Side-chain changes in a minibinder against the small subunit of 3-isopropylmalate dehydratase

The surface covered by the binder lay on the small subunit of 3-isopropylmalate dehydratase from Acetobacteraceae, where a helix runs beside a pair of strands and their connecting loop. Alanine, leucine and isoleucine side chains gave this patch a nonpolar middle, while glutamates and arginines lined its edges. All structures and outcomes described here were computed, so each difference in binding is a prediction and not a measurement.

The target sequence was: MDAFAKLTGPAAPVPMNNLDTDMIIRVERSAGIPRAELGPYALESWRFLQDGSPNPACALNRSPYDRACILVGAENFGCGSARETAVWALHGFGIRSIIAPSFGGAFHDNLFENGMLPVRLPAEEVTALRSLVQRHPVLTVDLERQEIRGEGLILSFQVEPLRRRMLLEGMDPIGLTMTREPAIAAFQAHDAARRPWLASRRSGKGRADLS

The starting binder, 69 residues long, was: NDDDDDEFSEALRRVFLRSYLRQVAEIEEDPDIDDEEEFAAQLERAERTYERHIAAVREEAERRRRRRR

In silico complex, binder last:
């Protein structure tokens, strides 16, 4: 799974509330199509009209959103049935991060497990982003700093530390549980270098020496 | 209704204001900006960008009011 640290690219507005997994990928596609080939079918119900022609109301049919790697969604993104194929379709389409006020729970977890970053922000901040990308379509999503930056817009977000580490290192949950906790080890090494007498006190007999 | 739209528009304007003030602070604290003309130009660009965002918020609010008559 590819590491995720910092993503800069076109961000497409997806203004529909309750965009469910059936809208993201049709059930018929989930049953018959290999994972690597799902990308062209992502959001096809929105991208195409019944006659197969492109839907002019779909932002993903217009430059530069046709090359979007970020979606700026709305309430309850990815609701409905738990389908990892919806995440695989979006990934195959080129999407790596989704920003929304809320997500379907299983979909949210599946994004992380596939190396993609869901960002939850208050509704007014997401609306500011959707407004911004209509005039300035490029955003930077920075997981190390936990910030989103666009032209005249700087927003902070939070990601649970284990999830953040998994994405930064490109690891699934099993791979991560086999590594030591780097932040604790780095803090202890830094503290020991700066205050060597405190390390001796932790081993028992040095308490009087710490004053 | 008009009160709810005004409150949302105000919240949206505060998002852009906070971003603008943070951008100004970053320009003022950036050690790599040591040319007075570049410093002033960056502040002016930040202000113009902020004003464009505020204008866009106001236009959207006006559009909503016209649709509601």

In the starting model, the binder's first helix made most of the contacts. Its F8, A11, L12 and V15 lay along the target helix, F16 reached between that helix and a strand, and S19 hydrogen-bonded to the backbone of target I154. Binder R18, R22 and E26 formed salt bridges with target E125, E147 and R149, respectively. From the second helix, T49 and H53 met the target loop at E151 and G152. Each trial made one change to the best design so far and was judged against that design.

Trial 1. Q23I, in the binder's first helix, gave a better predicted binder. The glutamine had only grazed target G152 and I154, whereas the isoleucine rested against both. A glycine leaves the backbone exposed, and with an isoleucine nearby it offers a surface that a branched hydrocarbon can plausibly cover better than a polar amide. A salt bridge also appeared between binder R45 and target E151, so this trial alone could not assign the gain to packing. Q23I was carried forward.

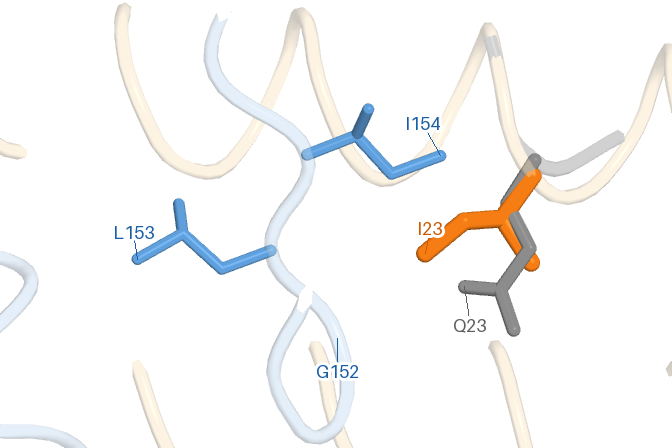
Q23I beside target G152, L153 and I154, with the old side chain in gray, the new one in orange and target residues in blue. The close-ups each come from a single predicted structure, whose polar contacts are dashed; the text goes by what most predictions agree on, which may be fewer bonds.

Trial 2. R52H, in the second helix, left predicted binding about the same. The arginine had brushed target R135 and H136, and the histidine brushed only R135. Removing a positive charge near a target arginine might have seemed helpful, but the position was probably too peripheral for that to matter. R52 was retained.

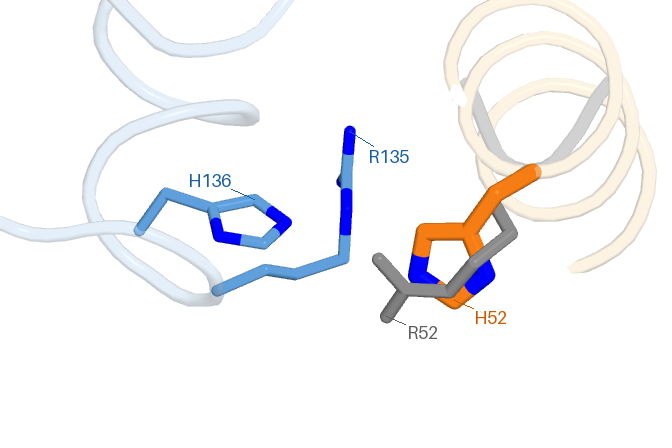
R52H with target R135 and H136.

Trial 3. With F16W, the design scored level with the best design so far. The phenylalanine in the first helix had lain against target A128 and L153, and the larger indole kept these partners while reaching L132. Elsewhere, binder T49 lost its hydrogen bond to target E151, and binder H53 lost its packing against G152. The extra nonpolar contact may have been offset by this loosening at the loop. The change was not kept.

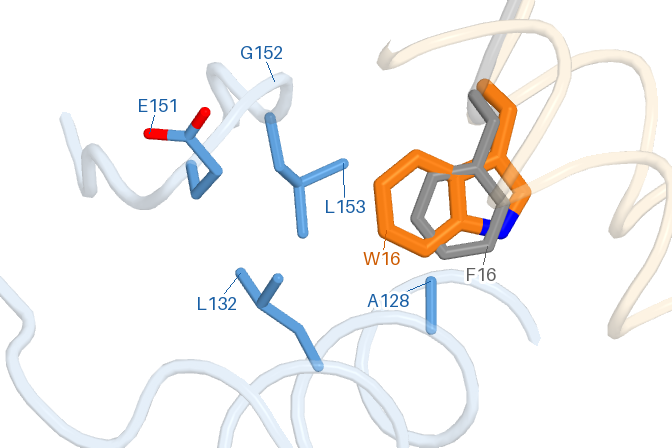
F16W among target A128, L132, E151, G152 and L153.

Trial 4. L17R made no appreciable difference to the modelled interface. Although position 17 was next to F16 in the first helix, neither leucine nor arginine made a lasting contact with the target. Successive residues of a helix point about a hundred degrees apart, so immediate neighbors can have very different roles. The leucine stayed.

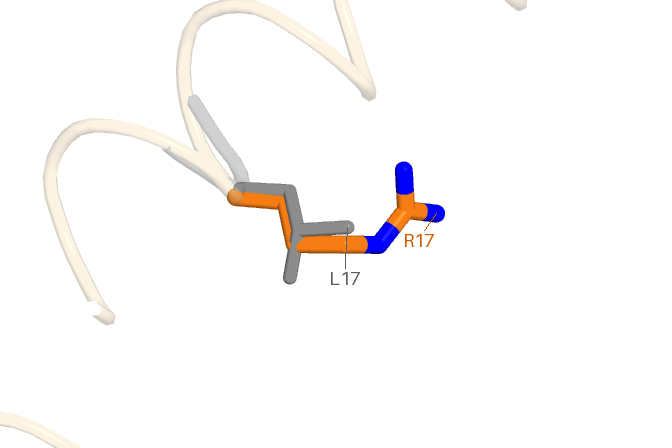
L17R, with no target residue near enough to be drawn.

Trial 5. R22Y produced a poorer predicted binder. From the first helix, the arginine had paired with target E147 and lain across I154, although it was also near the positive charges of R145 and R149. Tyrosine kept the I154 contact and removed that repulsion, but offered E147 a neutral hydrogen bond in place of the salt bridge. Either the lost charge or the poor fit of a rigid ring could have been responsible. The change was discarded.

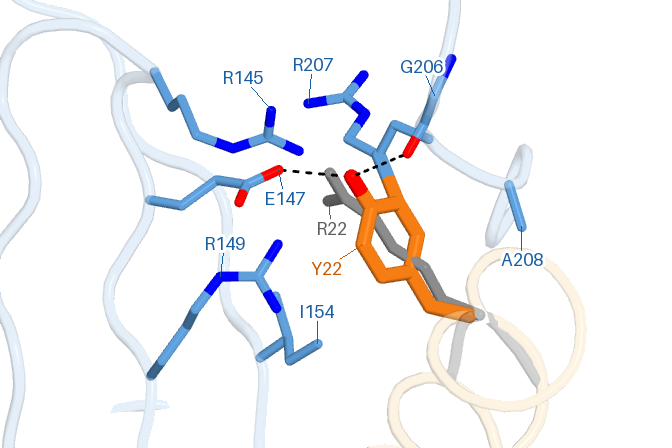
R22Y with target R145, E147, R149, I154, G206, R207 and A208, the old binder being laid onto the new pose.

Trial 6. The outcome of F8Y was essentially a tie. Both rings, near the beginning of the first helix, leaned on target T127. The added hydroxyl found no new partner on the target and evidently cost little, as would be expected at an interface edge open to water. F8 remained.

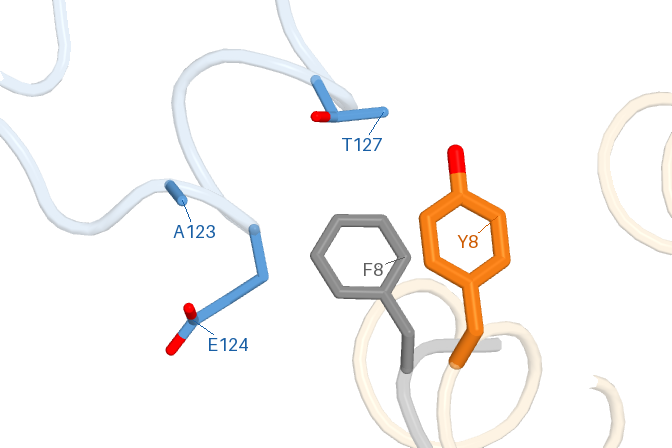
F8Y next to target A123, E124 and T127.

Trial 7. R45I, in the second helix, scored neither above nor below the best design so far. The isoleucine did not engage the target, so the salt bridge to target E151 disappeared, and the hydrogen bond from binder T49 to the same glutamate went with it. Exposed polar pairs compete with water and often contribute little. The result suggested that the gain in trial 1 had come mainly from the packing of I23. R45I was not adopted.

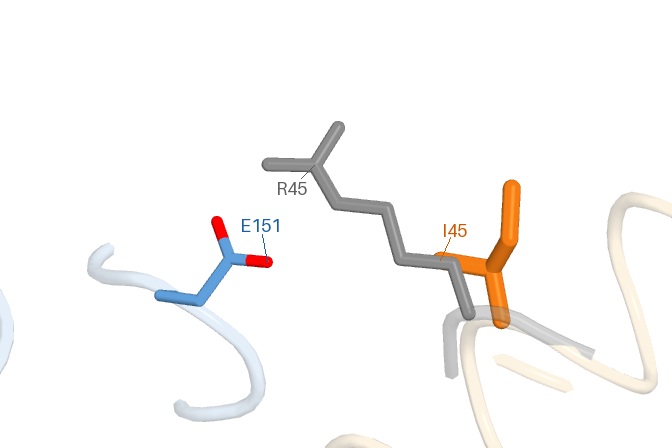
R45I and target E151.

Trial 8. After R22K, predicted binding was effectively unchanged. The lysine still lay against target I154, but it neither bridged to E147 nor approached R145 and R149, so attraction and repulsion were lost together. The E147 bridge was therefore dispensable, at least with lysine, and its loss alone was an unlikely explanation for the tyrosine result. What arginine and lysine shared was a long, flexible chain with a positive tip. The arginine was kept.

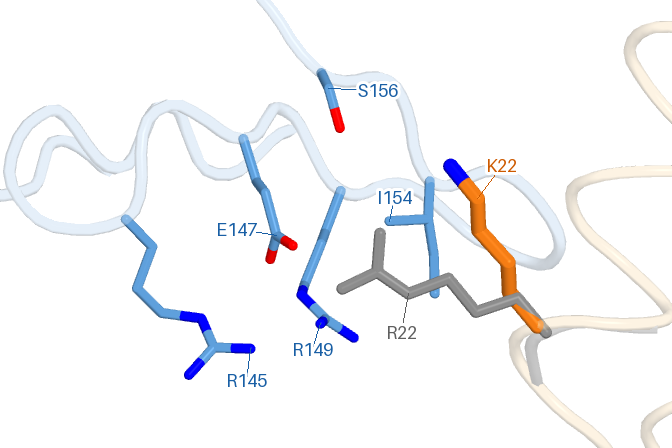
R22K with target R145, E147, R149, I154 and S156.

Trial 9. The modelled interface deteriorated with E26R. The glutamate, late in the first helix, had formed a salt bridge with target R149. The new arginine instead sat near the positive R145 and R149, paired with E147 and touched I154, while binder R22 lost its contacts with those charged residues. In effect, R26 took over the partners of R22, and the probable net cost was the loss of the acid that had complemented R149. The change was rejected.

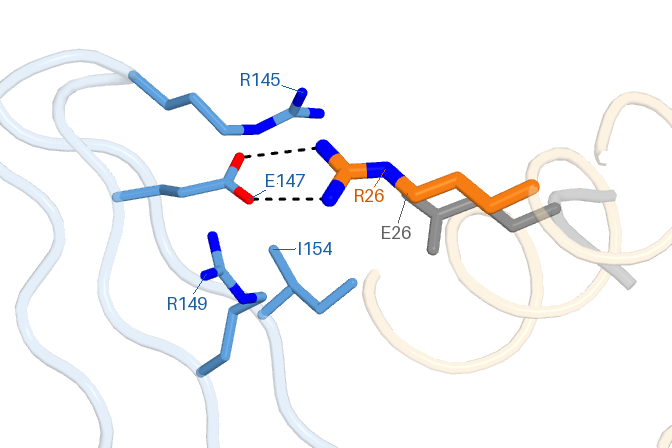
E26R facing target R145, E147, R149 and I154.

Trial 10. R45E had no clear effect on predicted binding. It replaced the salt bridge to target E151 with two negative charges near each other. Positive, nonpolar and negative side chains had now performed alike at this second-helix position, which suggested that they could turn toward water and had little influence on the interface. R45 stayed in place.

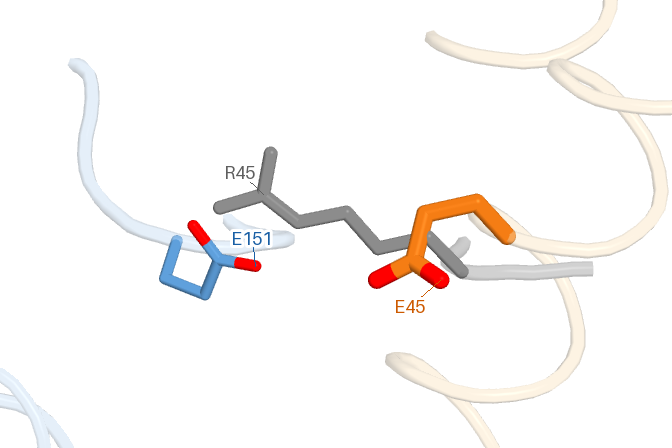
R45E and target E151.

Trial 11. L12F scored below the best design so far. The leucine in the first helix had sat against T127 and A128 of the target helix, and the phenylalanine touched both and extended to S131. Wider contact did not mean a better fit. Where two helices approach closely over a small residue such as alanine, a bulky ring may hold them apart. The change was dropped.

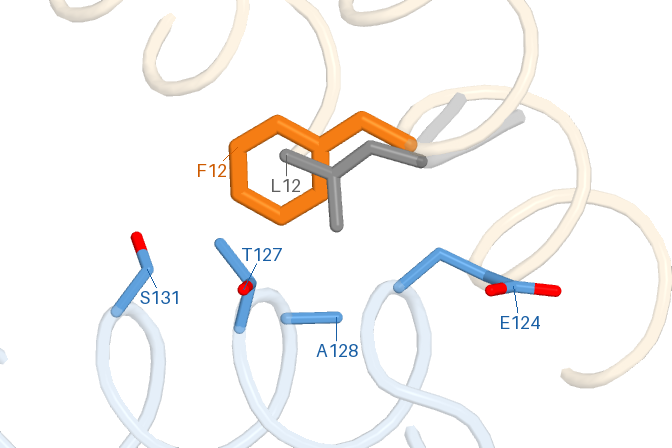
L12F against target E124, T127, A128 and S131.

Trial 12. A11G was neutral in the prediction. In this comparison the alanine only skimmed target E124, as did the glycine, so the methyl group appeared to add little to the interface. Glycine generally makes a helix less stable, but no penalty was evident here. A11 was retained.

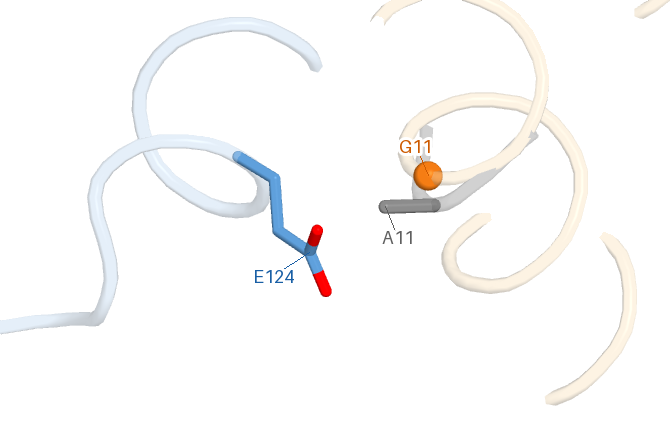
A11G near target E124.

Trial 13. L12V improved the modelled interface. The valine preserved the leucine's contacts with target T127 and A128 and also nestled against E124. Taken with the phenylalanine result, this suggested that space at position 12 was limited and that a shorter nonpolar side chain let the helices settle together more comfortably. L12V was carried forward alongside Q23I.

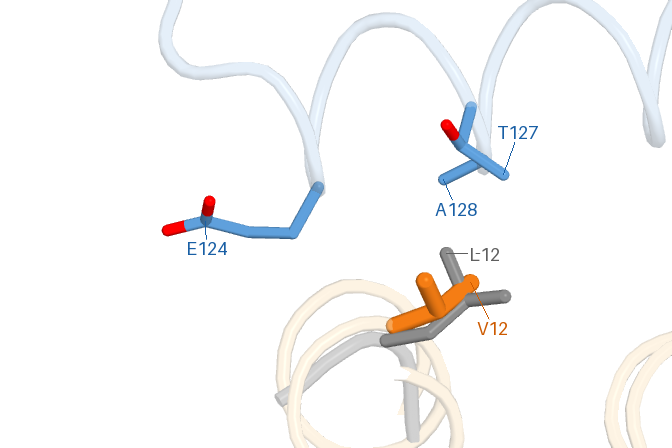
L12V against target E124, T127 and A128.

Trial 14. H53N made a far poorer predicted binder. In the second helix, the histidine had hydrogen-bonded to target R135 and the backbone of E151 while resting on G152, thereby linking the target's helix and loop. The variant could not be placed reliably on the target, so its contacts were unknown. Asparagine can also donate and accept hydrogen bonds, but it may have lacked the reach and the flat ring needed to serve these partners together. The histidine was kept.

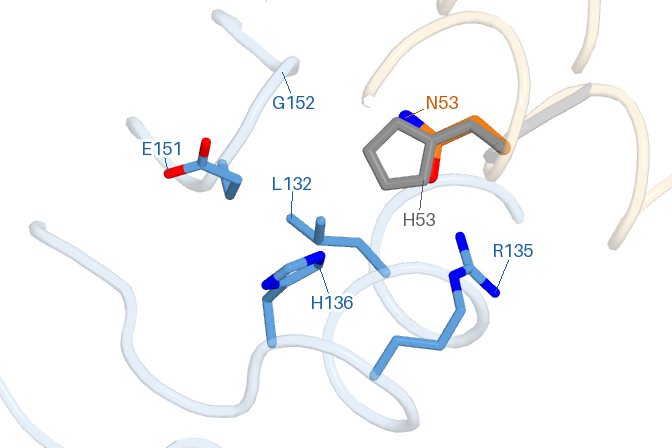
H53N with target L132, R135, H136, E151 and G152, the variant being laid onto the earlier design's pose.

Trial 15. With E26L, the design scored far below the best design so far. Leucine could not replace the glutamate's salt bridge to target R149, and no dependable binding arrangement emerged for the variant. Both replacements at position 26 had removed the negative charge and both had fared worse, which pointed to a need for an acid here. The contacts did not explain why leucine cost more than arginine. E26 remained.

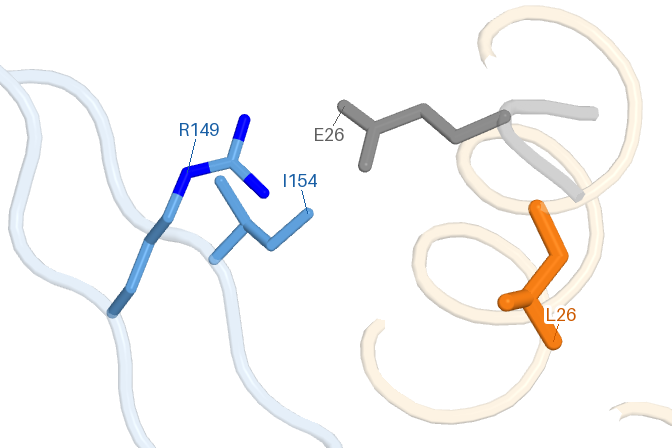
E26L with target R149 and I154, the variant being laid onto the earlier design's pose.

Trial 16. V15F caused a large deterioration in the modelled interface. The valine, one helical turn from V12, had fitted against target E124, E125 and A128. With phenylalanine, the binder's position became too uncertain for contacts to be read. The likely cause was crowding, since a site that closely fitted a valine would have had little room for an aromatic ring. The change was not kept.

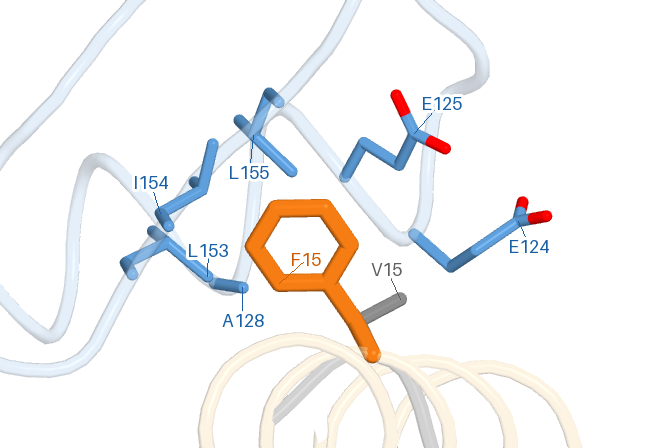
V15F with target E124, E125, A128, L153, I154 and L155, the variant being laid onto the earlier design's pose.

Trial 17. D4E left the predicted binding much as it was. Position 4 belonged to the acidic stretch at the binder's amino terminus, and neither side chain stayed in touch with the target. Lengthening it by a methylene group, with the charge conserved, gave the interface nothing new. The aspartate was retained.

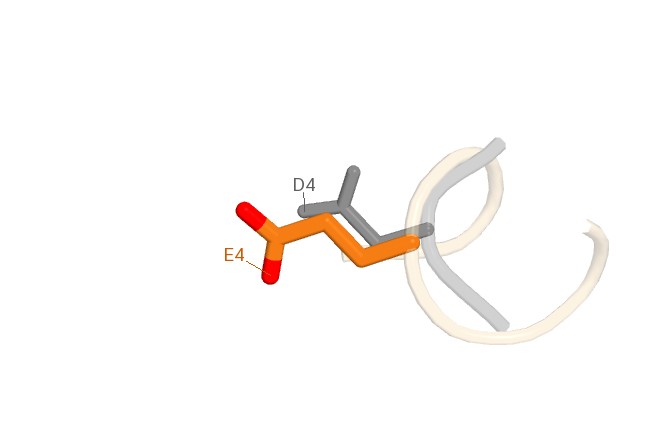
D4E, with no target residue within drawing range.

The best design overall was that of trial 13, carrying L12V/Q23I. It was a better predicted binder than the starting design, and its interface was modelled with confidence.

Its sequence was: NDDDDDEFSEAVRRVFLRSYLRIVAEIEEDPDIDDEEEFAAQLERAERTYERHIAAVREEAERRRRRRR

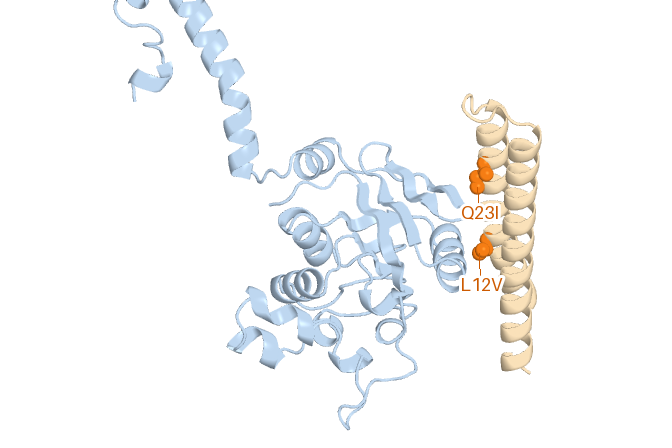
The final complex, with the target in pale blue, the binder in pale orange and the side chains that differ from the start as orange spheres.

For this target, the predictions favored compact nonpolar side chains against the helix at E124 to A128. Valine suited binder positions 12 and 15, and phenylalanine was disfavored at both. Aromatic rings were accommodated at position 8 on the edge and at position 16 over target A128 and L153, with no gain from enlarging them. Over target G152 and I154, position 23 did better with isoleucine than with glutamine.

Among the polar contacts, the predictions favored keeping H53 between target R135 and the E151 backbone, and keeping the acidic E26 opposite target R149. Asparagine at 53 and leucine or arginine at 26 were changes to avoid. Position 22 accepted a flexible, basic arginine or lysine across target I154, but did worse with tyrosine. Binder R18 and S19 kept their links to target E125 and the I154 backbone, though their importance was never tested. Positions 4, 11, 17, 45 and 52 were indifferent to the changes tried, so the predicted interface depended chiefly on closely fitted nonpolar side chains and a few well-placed polar ones.